Biochemist: The target is the thiamine biosynthesis protein ThiS from Eubacteriales: MRATVNGVPVELPEVTPLLAFLAERKLDPAVIVIEYNGQILHRDRWPDTCISDGDTLEILSFVGGG

The starting antibody Fv, numbered sequentially along each chain, is: VH: QVQLQESGPGLVKPSETLSLTCTVSGGSISNSRYAWGWIRQPPGKGLEWIGSIHYSGLALYNPSLKSRVTISVDTSKNQFSLKMNSMTAADTAVYYCARDHAGRPGDPSRSLLGGIDYWGQGTLVTVSS VL: QSALTQPPSVSGAPGQRVAISCTGSSANIGADNHVHWYQQLPRTAPKLLIYGNSKRPSGVPDRFSGSQSGTSASLVITGLQPEDEADYFCQSDDSSDKYTVFGTGTKVTVL

Where do they meet?

Structural biologist: Every structure and binding verdict here is computed, not measured. Heavy-chain CDR-H2 covers a hydrophobic patch around target V31, V33, I40 and F62, while CDR-H3 lies along the target strand from E58 to S61. Light-chain CDR-L3 reaches target D28 and V63. Each variant is compared with the baseline, the best design so far.

Biochemist: Heavy-chain Y55 rests against target I40. Does binding rise after Y55N?

Structural biologist: No, predicted binding stays flat, and tyrosine stays. Asparagine only grazes I40, suggesting that the ring's packing contributes little.

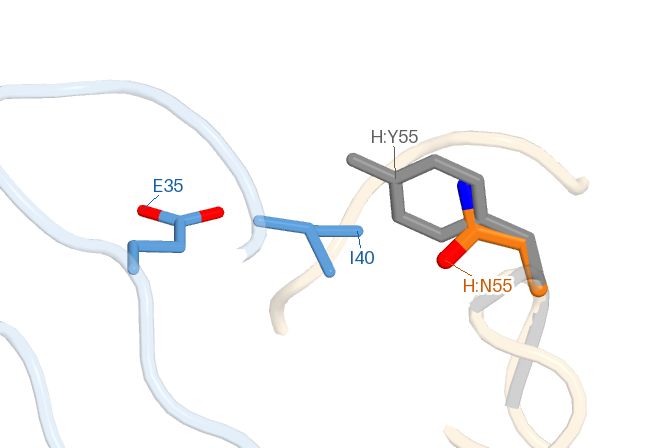
Heavy-chain Y55N near target E35 and I40, with the old side chain gray, the new one orange and target residues blue. Here and below, any dashes link polar atoms that lie close in one sampled model; the description keeps to bonds found in a majority of the models.

Biochemist: Heavy-chain S56 touches target I40, while heavy-chain R104 hydrogen-bonds to target N6 and forms a salt bridge with E58. Is S56K+R104I better or worse?

Structural biologist: Far worse in the prediction, with no reliable bound arrangement. Losing arginine's polar contacts or placing lysine beside a hydrophobic residue could each be responsible.

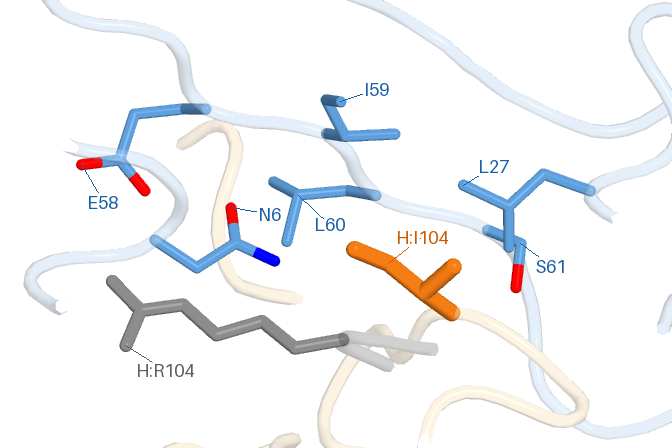
Heavy-chain R104I, with target residues including N6, E58 and L60.

Biochemist: Heavy-chain L58 nestles against target V31, I32 and V33. Would you keep L58R or drop it?

Structural biologist: Drop it; modelled binding suffers. The complex is too uncertain to assign contacts, but a charge probably fits poorly on that hydrophobic patch.

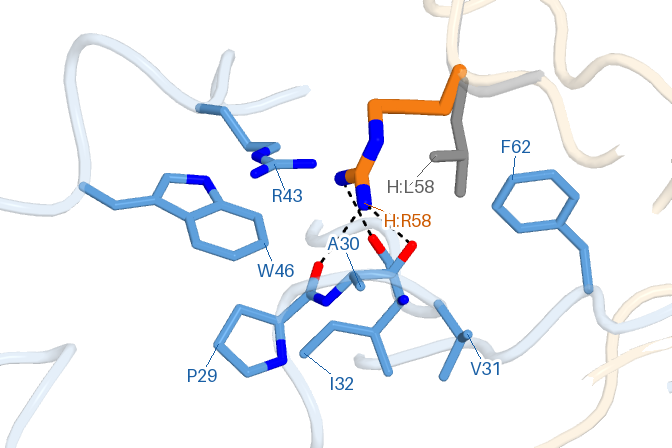
Heavy-chain L58R, with target residues including V31, I32, R43 and F62.

Biochemist: Heavy-chain L112, in CDR-H3, has no consistent target contact. Does L112D compromise binding?

Structural biologist: No, it's a predicted improvement and becomes the baseline. Aspartate makes no stable contact either, but heavy-chain R104 now touches target L60, and heavy-chain P105 gains a backbone hydrogen bond to target N6. The effect may be indirect, through the loop's shape.

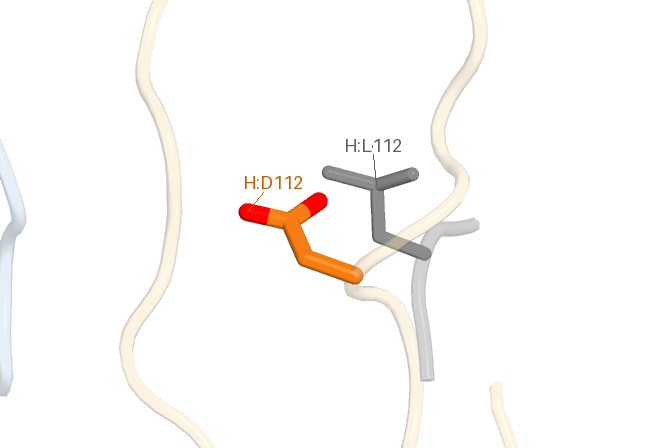
Heavy-chain L112D, with no target residue close enough to draw.

Biochemist: Heavy-chain S56 sits against target I40. Does S56L raise binding?

Structural biologist: No, computed binding falls, so serine stays. Leucine still touches I40, but heavy-chain L58 loses target V33. The extra bulk may displace CDR-H2.

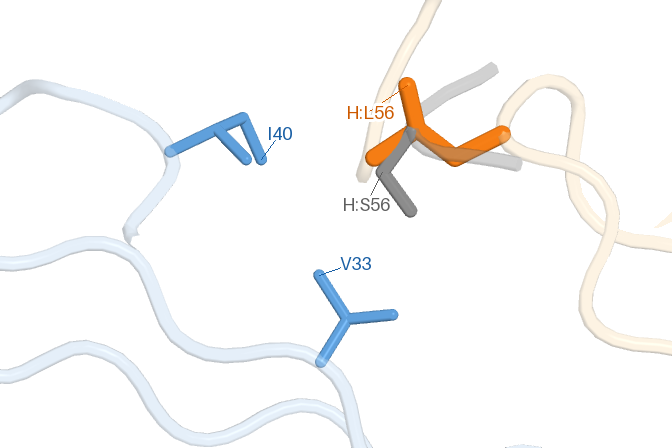
Heavy-chain S56L beside target V33 and I40.

Biochemist: I'm considering ordering heavy-chain A102L, where the CDR-H3 alanine contacts target L60 and F62. Better or worse?

Structural biologist: Better; predicted binding improves, making this the baseline. Leucine keeps both contacts and adds target S61, probably covering the hydrophobic surface more fully. Heavy-chain S52 also gains target F62, while heavy-chain L58 loses target V31.

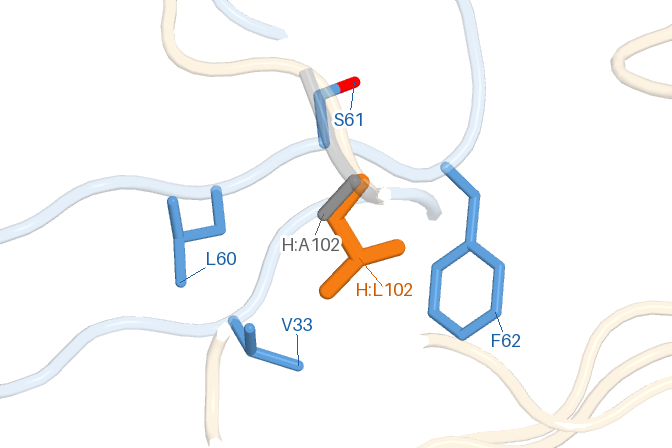
Heavy-chain A102L with target V33, L60, S61 and F62.

Biochemist: Light-chain D32, in CDR-L1, makes no lasting target contact. Keep D32G or drop it?

Structural biologist: Either way; expected binding hardly shifts, and the baseline stands. Glycine doesn't engage the target either.

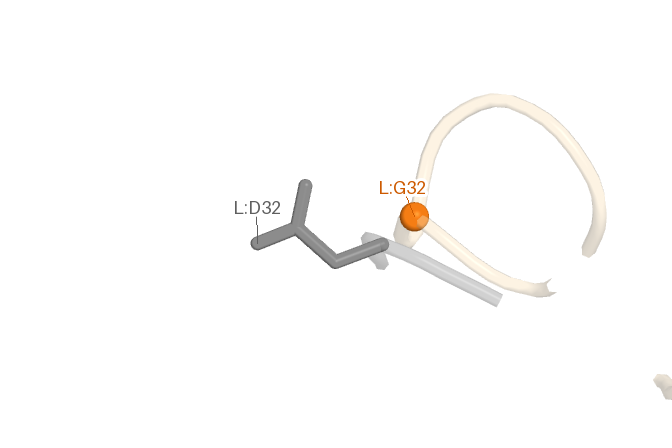
Light-chain D32G, with no target residue within drawing range.

Biochemist: Heavy-chain R104 contacts target N6, E58 and L60, and heavy-chain D112 now brushes target G65 and G66. Does R104T+D112L compromise binding?

Structural biologist: Yes, it's predicted to, so neither is kept. Threonine touches N6 but lacks the hydrogen bond, salt bridge and L60 contact. Leucine makes no firm contact, and heavy-chain P105 trades its bond to target N6 for packing against I59. Losing arginine plausibly hurts, but this variant also reverses a helpful mutation.

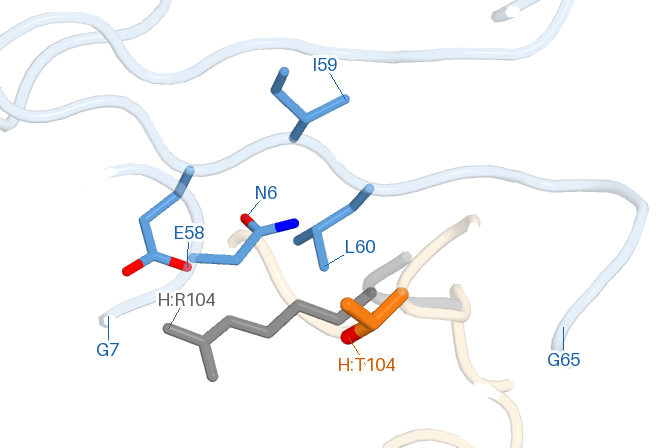
Heavy-chain R104T, with target residues including N6, E58, I59 and L60.

Biochemist: Heavy-chain G114, in CDR-H3, has no regular partner on the target. Does binding rise with G114T?

Structural biologist: No, it stays about level in the model. Threonine finds no partner either, and glycine remains.

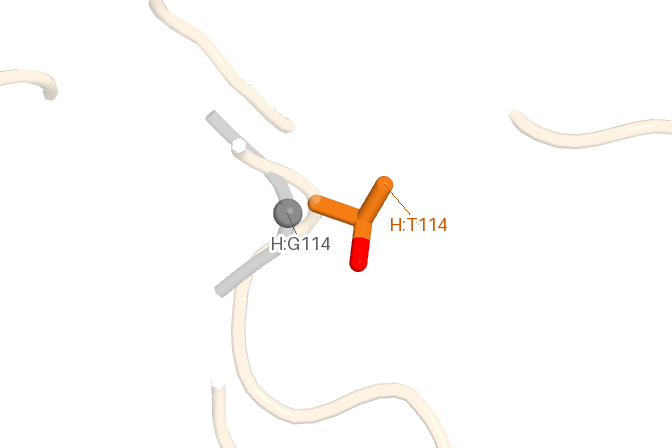
Heavy-chain G114T, with no target residue near enough to show.

Biochemist: Heavy-chain L58 currently lies against target V33 and F62. Would L58I bind better or worse?

Structural biologist: Neither; predicted binding is about the same, so leucine stays. Isoleucine retains both contacts and adds target R43, while heavy-chain H54 loses target F62. Given the arginine result, hydrophobicity seems more important here than exact shape.

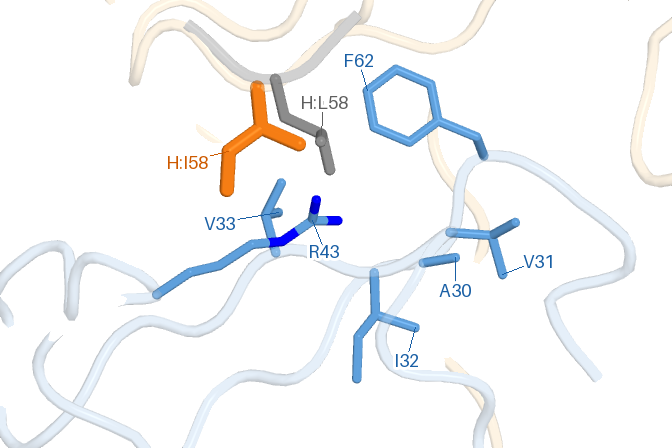
Heavy-chain L58I, with target residues including V33, R43 and F62.

Biochemist: Neighbouring heavy-chain A59 has no persistent target contact. Would you keep A59T?

Structural biologist: Either way; computed binding barely moves, and the baseline holds. Threonine stays off the target, although heavy-chain L58 regains target V31 and I32. Extra contacts need not bring a gain.

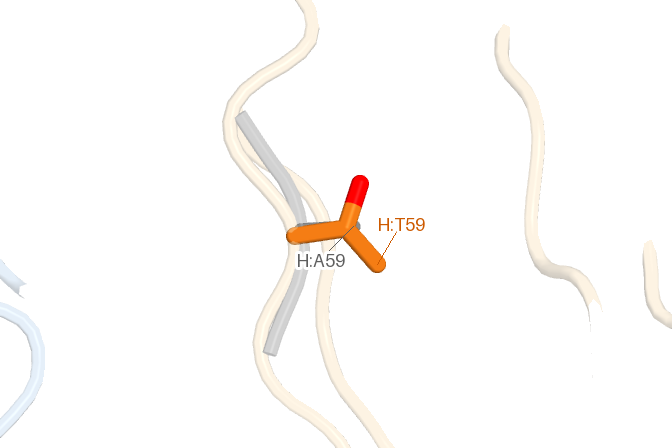
Heavy-chain A59T, with no target residue close enough to appear.

Biochemist: In CDR-H3, heavy-chain D100 lacks a stable target contact, and heavy-chain G103 shares a backbone hydrogen bond with target S61. Does D100Q+G103A compromise binding?

Structural biologist: No, predicted binding improves, and both join the baseline. Alanine keeps the bond and touches target G64, while glutamine makes no consistent contact. Target G66 gains packing from heavy-chain H101 and a backbone hydrogen bond with heavy-chain G115. Heavy-chain Y55 bonds to target E35, though heavy-chain P105 loses target S61. The loop may settle better against the target's tail, but neither mutation can be credited alone.

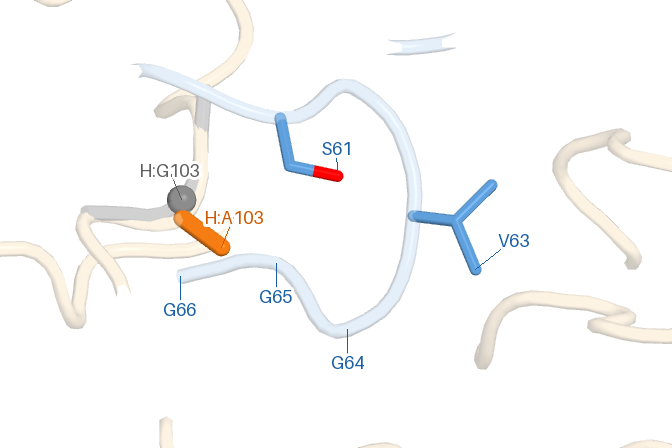
Heavy-chain G103A with target S61 and V63 through G66.

Biochemist: Light-chain S95, in CDR-L3, just skims target V63. Does S95H increase binding?

Structural biologist: No, modelled binding stays flat, so serine remains. Histidine packs against V63, but heavy-chain H101 and G115 lose target G66, perhaps cancelling any benefit.

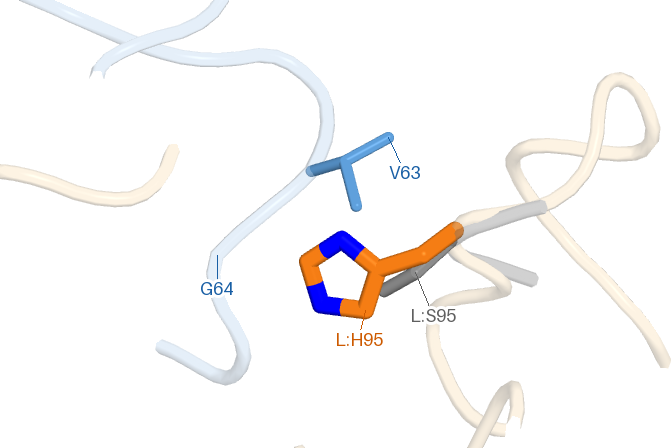
Light-chain S95H beside target V63 and G64.

Biochemist: Heavy-chain S52, in CDR-H2, touches target F62. If I order S52A, should I expect better or worse binding?

Structural biologist: Neither; the prediction is about the same, and the baseline is unchanged. Alanine scarcely reaches F62, suggesting that contact is dispensable. Heavy-chain A103 gains packing against target S61, while light-chain D93 loses a hydrogen bond to target G65.

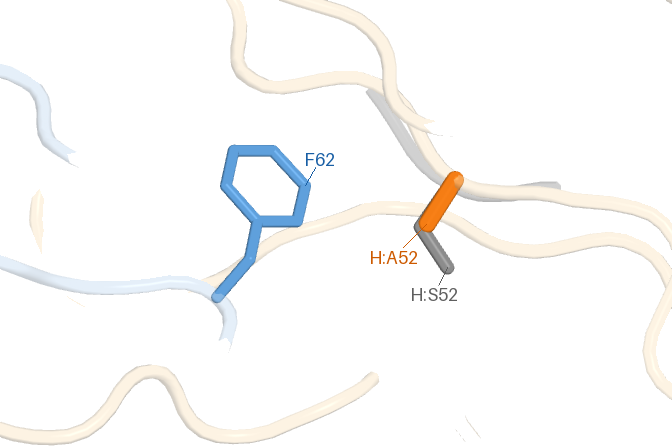
Heavy-chain S52A beside target F62.

Biochemist: Heavy-chain G115 bonds to the backbone of target G66, and light-chain H34, in CDR-L1, grazes target G64 and G65. Keep or drop G115L+H34D?

Structural biologist: Drop it; predicted binding suffers. Neither new residue holds the target. Heavy-chain S52, H101 and A103 lose target F62, G66 and G64 respectively, despite new packing elsewhere on target S61 and V63. Leucine's bulk or aspartate's charge may dislodge the tail; the pair doesn't reveal which.

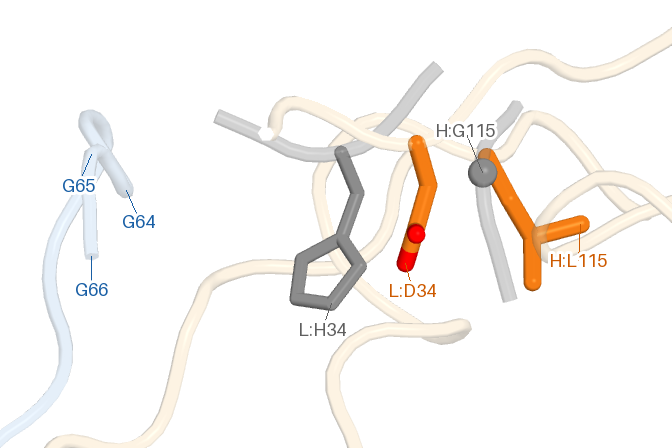
Light-chain H34D and heavy-chain G115L with target G64, G65 and G66.

Biochemist: Which design comes out best?

Structural biologist: Heavy-chain D100Q+A102L+G103A+L112D, with the light chain unchanged, is predicted to bind far better than the start, with a confidently modelled interface: VH: QVQLQESGPGLVKPSETLSLTCTVSGGSISNSRYAWGWIRQPPGKGLEWIGSIHYSGLALYNPSLKSRVTISVDTSKNQFSLKMNSMTAADTAVYYCARQHLARPGDPSRSDLGGIDYWGQGTLVTVSS VL: QSALTQPPSVSGAPGQRVAISCTGSSANIGADNHVHWYQQLPRTAPKLLIYGNSKRPSGVPDRFSGSQSGTSASLVITGLQPEDEADYFCQSDDSSDKYTVFGTGTKVTVL

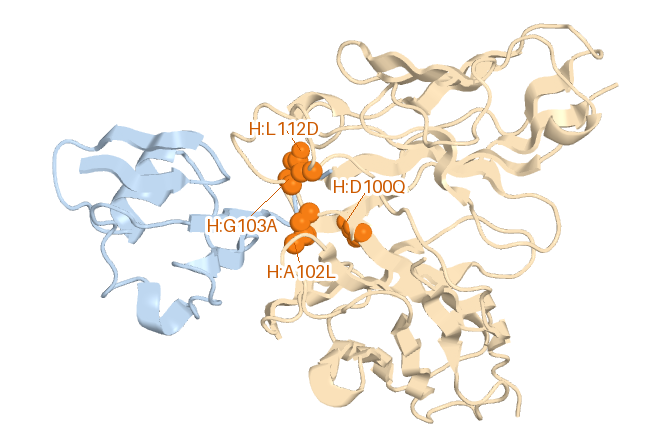
The final complex, with the target pale blue, the binder pale orange and side chains that differ from the start as orange spheres.

Biochemist: What does this target want from a binder?

Structural biologist: The predictions favor hydrophobic cover over target V33, L60 and F62, from leucine at heavy-chain 102 and leucine or isoleucine at 58. They favor aspartate over leucine at heavy-chain 112, and probably arginine at 104, facing target N6 and E58, though it is never mutated alone.

They also favor heavy-chain Q100 and A103 together, in a CDR-H3 that makes backbone hydrogen bonds to target S61 and G66. Light-chain D93 holds the same tail and light-chain K98 pairs with target D28, though neither is varied. Avoid arginine at heavy-chain 58 and bulk at 56, and be wary of bulk or negative charge beside the target's terminal glycines.